Researcher: The binder covers a strand and the neighbouring loops and helices of a GIY-YIG nuclease family protein from Brevundimonas.

Target sequence: MAWVPGSAAPPRNDGKGEGLLRNPDAIIAAYIMASRRNGTIYTGVTSDLHDRVWKHKLGTYRGFTDAHCCKGLVWFEPHLGMTEAIAREKQIKKWRRAWKLELIEAANPVWEDLAADWYG

Starting design, an 86-residue minibinder: DAEELFEKVLELLQRLIWKAVVRGNWRIYRILMKFFQRLAAIKREMEQGGEGGEEELEALLREIEEAVRSDENREFREIFREIISQ

Computed backbone of the complex, before any changes:
């Protein structure tokens, strides 16, 4: 079971199996979710990346779904503020699909879910 | 100049934070987030006409280098060299 220091009072921290379950420092980010490698992608922006990615994963099970529902976090970019993050998100949303795929694959060529261990 | 250095430090921290999150390295993650907050403060001061931005950026860069120096995982040091040497 993953535990983060300073979160809900765990019995002890032995330094094993740690995940970013409740990061007290929220990440402001532009990000891309995907349904699978080279699948449907979704570009978004958030003031709290961990909370937002959790909602994407949960919302897909609630039937707000079609080819646009995406559960894997395949890319993100931390930003210093929401103004910068929003501008980046708008820029990326206007890109052709091929450019978005190049962006993802430059940092994550195998399309791993970067958040796979965040909620365990 | 200060603006060019700012962009390099921003790119560096973005890439280091990305790696720390992917690797689950919470110790270095928390350090990097503190540096990210300092970078935000430096940016605000520079936008208000402050003149000490380059010195503050250079100091921050030295602290980032120290933070990744003792990391047994080469990936952080390699990211640092890649971005700063360019």

How do they meet?

Modeller: All structures and binding effects here are computed, not measured. The binder's first helix lies along target F76 and P78, and its first two helices gather around target L80. The second also reaches target D25, I27 and E84.

Researcher: Each mutant alters the binder and is compared with the best design so far. In your opinion, does F36->Y push predicted affinity up or down?

Modeller: Down. F36, in the second helix, rests against target P78, H79 and L80. Tyrosine keeps only L80, the binder shifts, and its F6 and L10 leave that leucine. The added hydroxyl probably fits poorly in this snug, largely nonpolar spot.

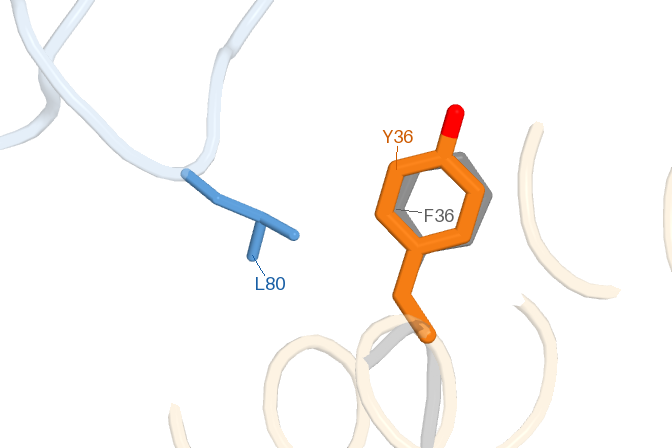
F36->Y near target L80, with the old binder overlaid on the new pose, the old side chain gray, the new orange and target residues blue. Only one of the repeated predictions is pictured each time, with dashes for its possible hydrogen bonds; the description keeps to bonds found in a majority of the models.

Researcher: Is the mutant with G24->R and Q37->K predicted to bind more strongly?

Modeller: Yes, more strongly. Neither original residue makes a lasting contact. R24, in a binder loop, forms a salt bridge with target D117, while K37, in the second helix, hydrogen-bonds to the backbone of target A26. Either could account for the gain, and both carry forward.

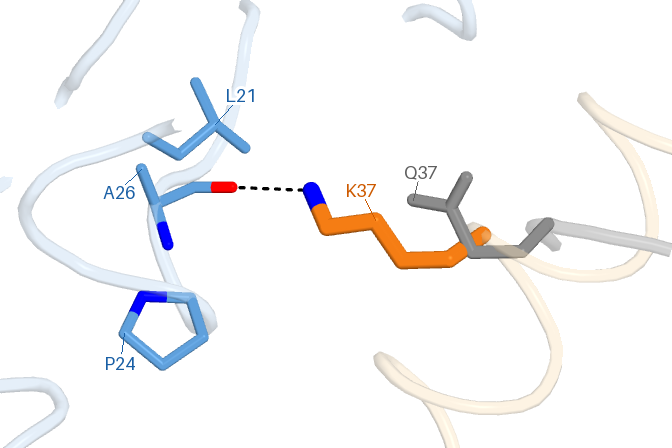
Q37->K beside target L21, P24 and A26.

Researcher: Say whether V21->A raises modelled binding.

Modeller: It doesn't; it lowers it. V21, in the first helix, touches target F76 and W118, and alanine reaches only F76. Losing two methyl groups likely leaves this aromatic patch less well covered.

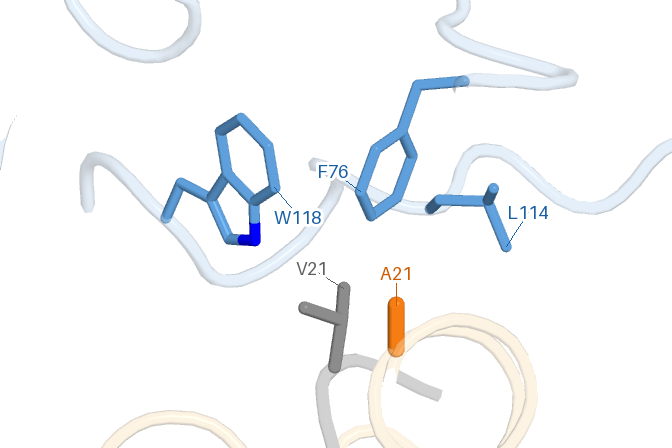
V21->A with target F76, L114 and W118.

Researcher: Can the L10->T mutant out-bind the best design so far?

Modeller: No, it is predicted to fall short. L10 meets target L80 from the first helix. The shorter, more polar threonine loses that contact, as does binder A40, suggesting that the nonpolar cluster loosens.

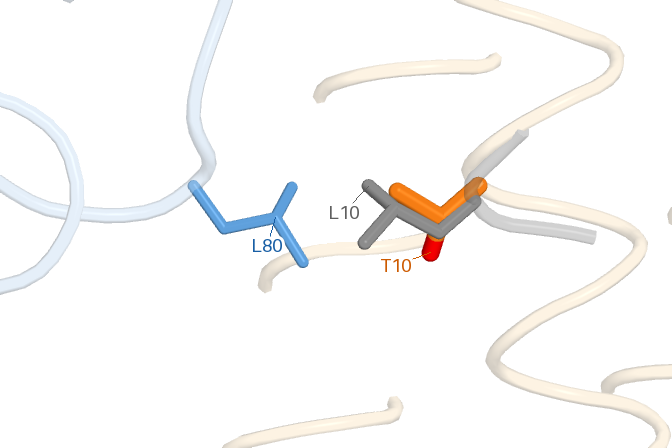
L10->T near target L80.

Researcher: What happens to binding with Q14->I?

Modeller: It is expected to go down. Q14, in the first helix, lies against target P78 and hydrogen-bonds to its backbone. Isoleucine retains the packing but has no amide for the bond, which may contribute to the drop.

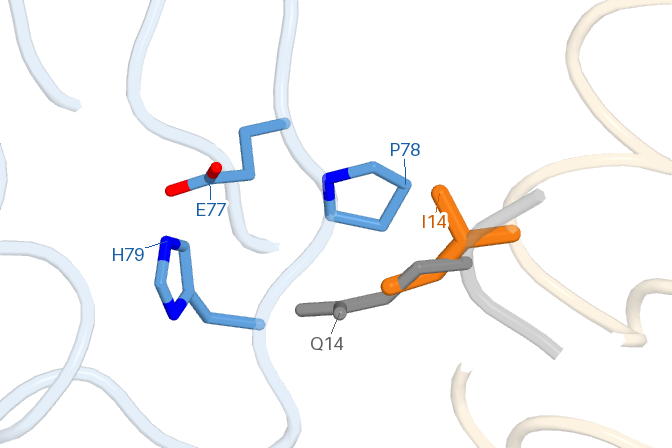
Q14->I beside target E77, P78 and H79.

Researcher: Claim: Q14->M with F36->H makes a better binder. Agree or disagree?

Modeller: Disagree; it is predicted to bind worse. Methionine gives up the hydrogen bond and only grazes target E77 and P78. Histidine holds target L80 but loses P78 and H79. The binder moves much as it does with tyrosine at 36, although the two replacements cannot be separated here.

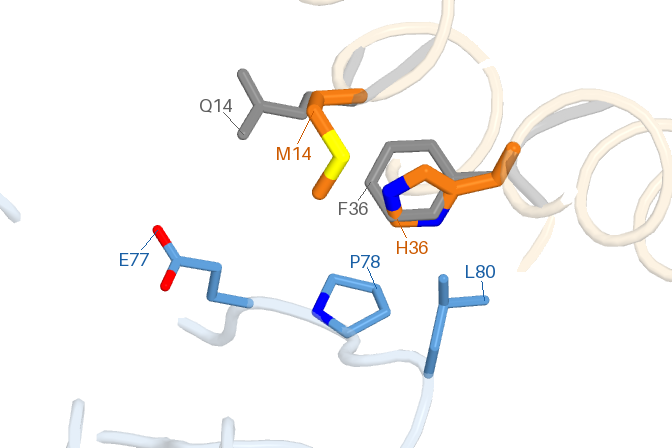
Q14->M and F36->H near target E77, P78 and L80, with the old binder overlaid on the new pose.

Researcher: Which way does K43->D push affinity, in your view?

Modeller: Down, by prediction. K43, in the second helix, forms a salt bridge with target E84. Aspartate puts a negative charge beside that glutamate, presumably turning attraction into repulsion.

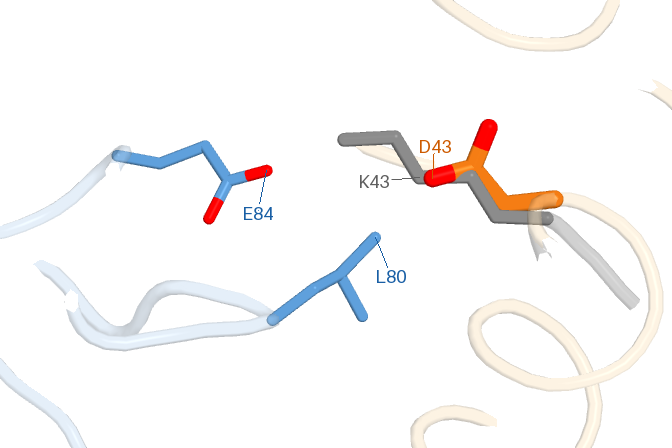
K43->D with target L80 and E84.

Researcher: Is the K43->A mutant stronger than the best design so far?

Modeller: No, it is computed to be weaker. Alanine makes no lasting target contact, and no other contact changes. Since there is no repulsion this time, the bridge to target E84 itself appears valuable.

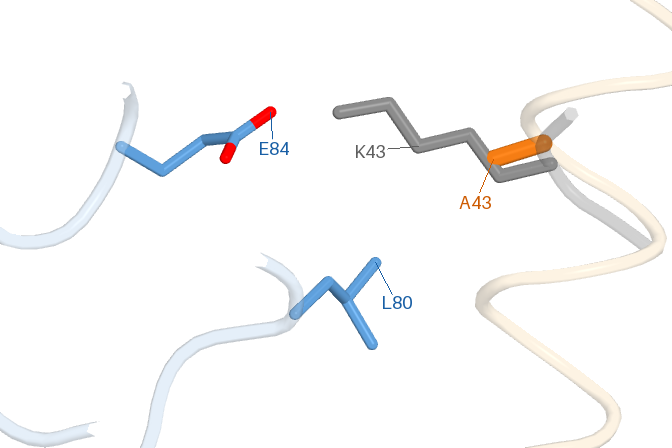
K43->A near target L80 and E84.

Researcher: Say whether L10->F with L39->F raises binding.

Modeller: It doesn't; predicted binding falls sharply. The leucines meet target L80 from different helices. Both phenylalanines still touch it, but the pose shifts and binder F6 and A40 lose hold of it. Together, the rings probably overfill the space.

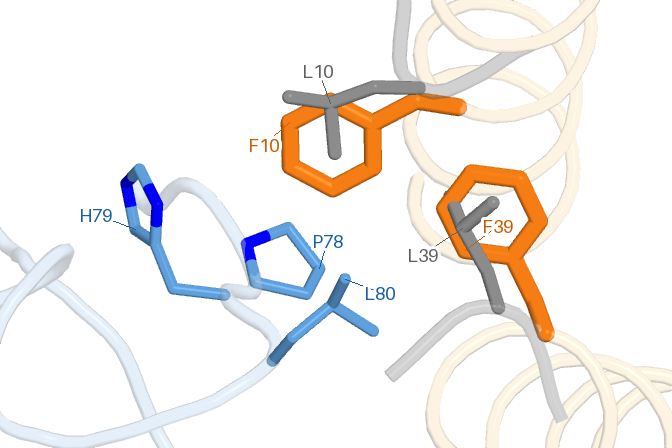
L10->F and L39->F around target P78, H79 and L80.

Researcher: Can the mutant with Q14->L and R24->K out-bind the best design so far?

Modeller: No, the prediction is roughly a tie. Leucine loses the backbone hydrogen bond but packs against target P78 and W3. Lysine trades the salt bridge with target D117 for one with E112, and the binder shifts. Gains may offset losses, so the bond at 14 does not look indispensable. Neither replacement is kept.

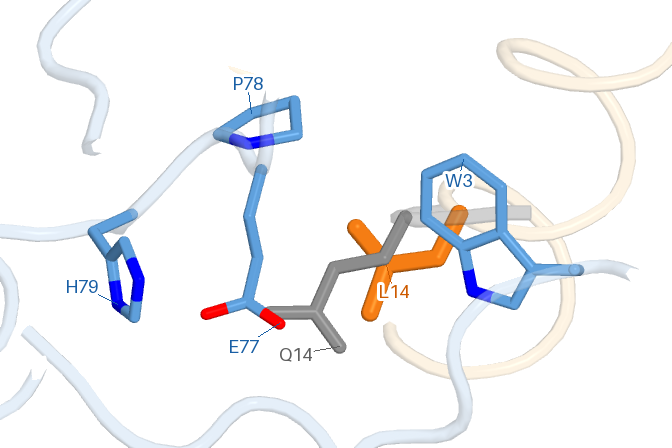
Q14->L with target W3, E77, P78 and H79.

Researcher: What happens to binding in the R24->Y mutant?

Modeller: It is expected to go up. The salt bridge with target D117 disappears, and tyrosine only brushes target L114, D117 and W118. Those light contacts don't explain the gain, but the loop apparently needs no positive charge. Y24 carries forward alongside K37.

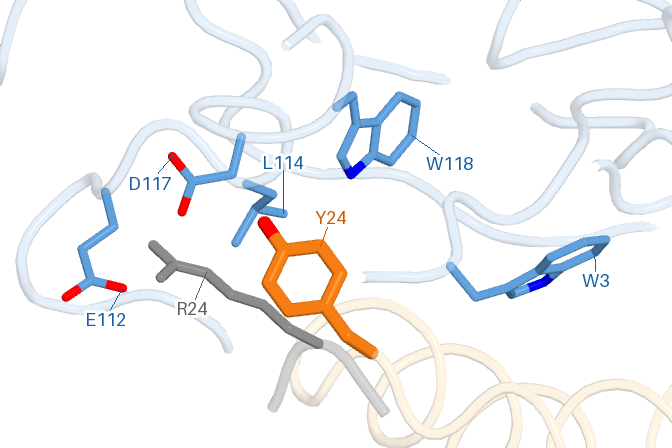
R24->Y among target W3, E112, L114, D117 and W118.

Researcher: Claim: with Y24 present, Q14->M plus F36->H improves binding. Agree or disagree?

Modeller: Disagree; it is modelled to bind far worse. Again methionine loses the hydrogen bond to target P78, and histidine retains only target L80. The binder shifts, drawing its F6 and L10 off that leucine, so the new loop residue offers no evident rescue.

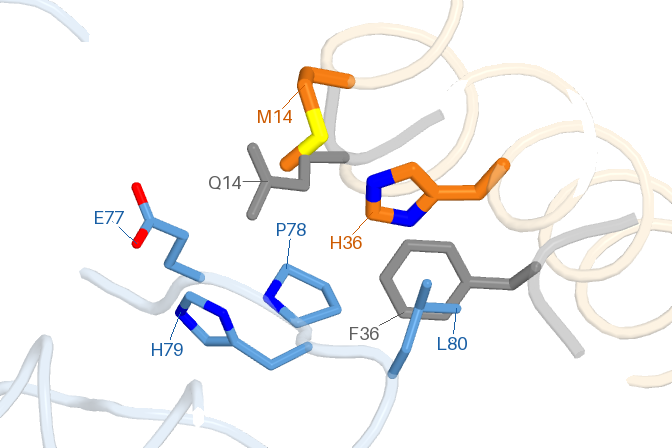
Q14->M and F36->H beside target E77, P78, H79 and L80.

Researcher: Would you expect M33->L to push affinity up or down?

Modeller: Down, and steeply, in the prediction. M33, in the second helix, just skims target D25 and A26. Leucine packs against D25, which also gains a salt bridge from binder R30. These added contacts don't account for the loss.

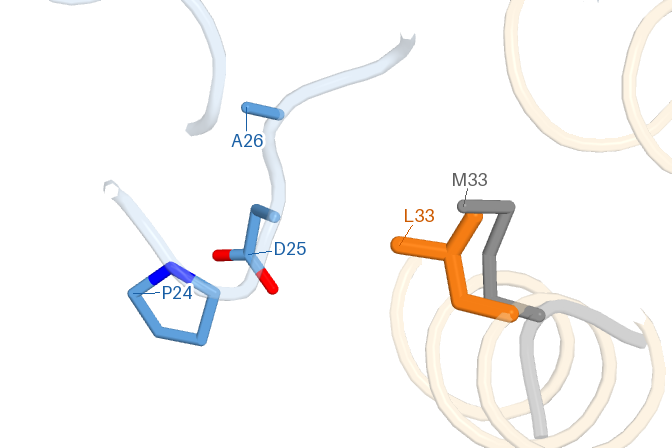
M33->L next to target P24, D25 and A26.

Researcher: Is the mutant with L10->M and K37->F a stronger binder?

Modeller: No, it is predicted to be much weaker. In the best design so far, L10 touches target L80 and K37 now forms a salt bridge with target D25. Phenylalanine cannot supply that charge, but the mutant has no reliable pose, so neither replacement can be singled out.

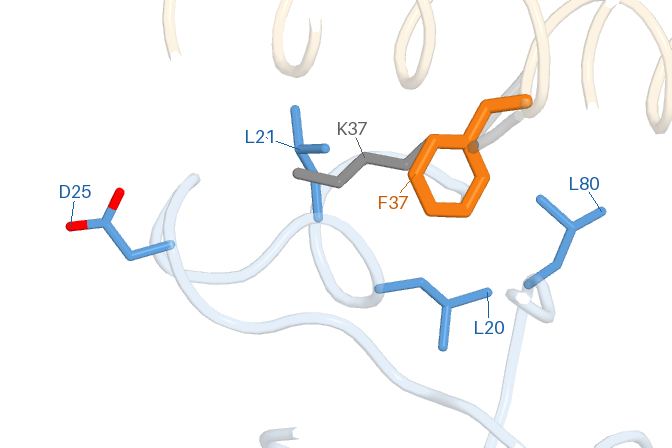
K37->F with target L20, L21, D25 and L80.

Researcher: Say whether A40->W raises binding.

Modeller: It doesn't; computed binding drops greatly. A40 sits against target L80 from the second helix. With tryptophan the binder's placement becomes uncertain, plausibly because so large a ring has no room there.

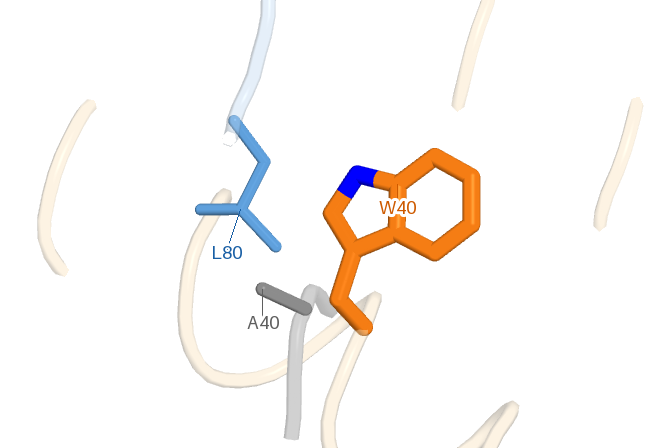
A40->W near target L80.

Researcher: Can the M33->I mutant out-bind the best design so far?

Modeller: No, it is expected to fall short. Isoleucine replaces methionine's glancing contacts with packing on target D25 and I27, and binder R30 again pairs with D25. In this pose, both branched side chains may fit less easily than flexible methionine, though the contacts don't establish that.

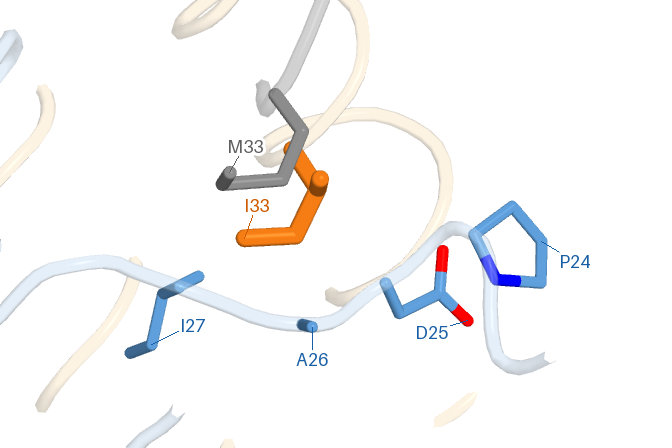
M33->I beside target P24, D25, A26 and I27.

Researcher: What happens to binding with W18->L?

Modeller: It is predicted to go up. W18, in the first helix, contacts target F76, A107 and L114, whereas leucine contacts W75, F76 and A107. The binder shifts: its Q14 reaches target E77, its I17 reaches F76, and its K19 hydrogen-bonds to the A107 backbone. Binder Y29 and A40 lose contacts, but the smaller side chain seems to let the first helix settle better. L18 carries forward.

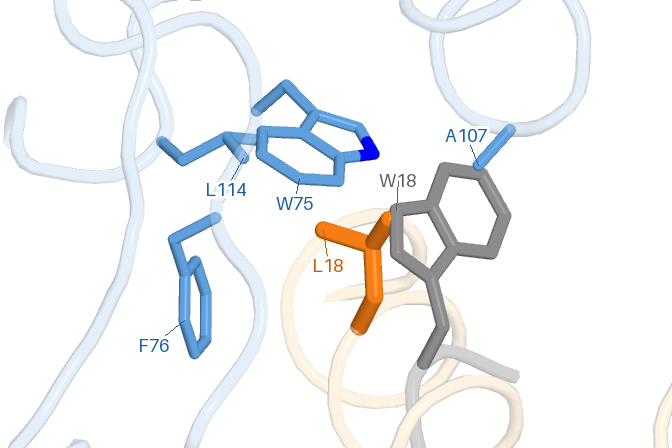
W18->L among target W75, F76, A107 and L114.

Researcher: Claim: V22->M with N73->Y makes a better binder. Agree or disagree?

Modeller: Disagree; modelled binding is worse. V22, in the first helix, rests on target A107 and L114. Methionine adds target N108, but binder K19 loses its hydrogen bond and binder M33 leaves target I27. Loop position 73 has no lasting target contact with either residue. Crowding at 22 is plausible, though Y73 could act indirectly.

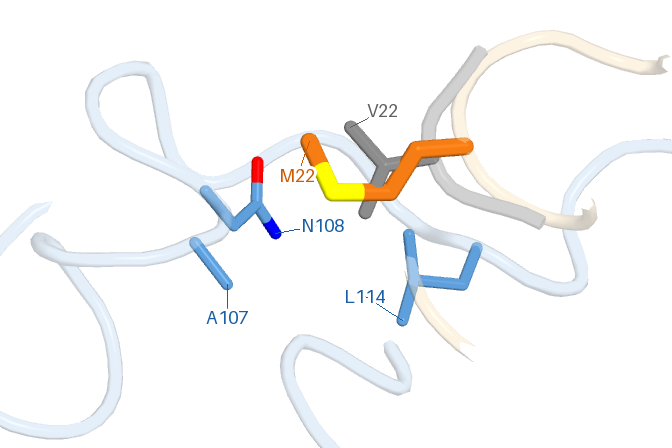
V22->M with target A107, N108 and L114.

Researcher: With L18 present, what is your opinion of M33->L: affinity up or down?

Modeller: Neither direction, the prediction suggests. M33 now packs against target I27, which leucine only grazes. The earlier heavy penalty is absent, so the preference here seems to depend on how the binder sits. M33 stays.

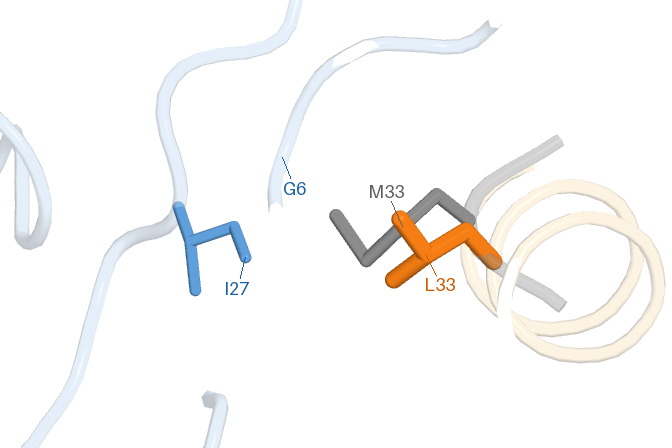
M33->L near target G6 and I27.

Researcher: Which design is best overall?

Modeller: The one carrying W18->L, G24->Y and Q37->K. It is predicted to bind far better than the start, with a confidently modelled interface.

Its sequence: DAEELFEKVLELLQRLILKAVVRYNWRIYRILMKFFKRLAAIKREMEQGGEGGEEELEALLREIEEAVRSDENREFREIFREIISQ

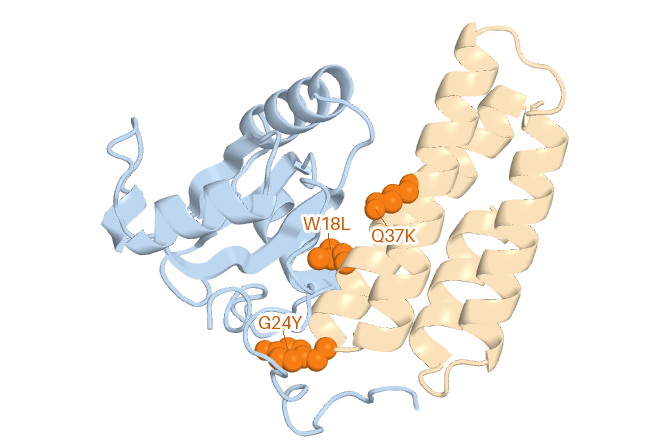
The whole final complex, with the target pale blue, the binder pale orange and side chains that differ from the start as orange spheres.

Researcher: What does this target want from a binder?

Modeller: The predictions favor a closely fitted nonpolar cluster around target L80, made from binder F6, L10, F36 and L39, with a small residue at 40. Along target W75 to P78 and across A107 and L114, they favor medium-sized nonpolar side chains: binder I17, L18, V21 and V22.

Polar contacts border these patches. Binder Q14 and K19 hydrogen-bond to the backbones of target P78 and A107, and binder Y24 now hydrogen-bonds to target E112. Binder K43 pairs with target E84, and binder K37 with target D25, although K37's benefit is never isolated. Methionine at 33 is the safest choice across the poses.

The predictions argue against extra bulk or more polar side chains around target L80, shrinking binder V21, and removing or reversing the charge at 43. They also favor judging a replacement by how the whole binder settles, since an added contact can accompany weaker predicted binding.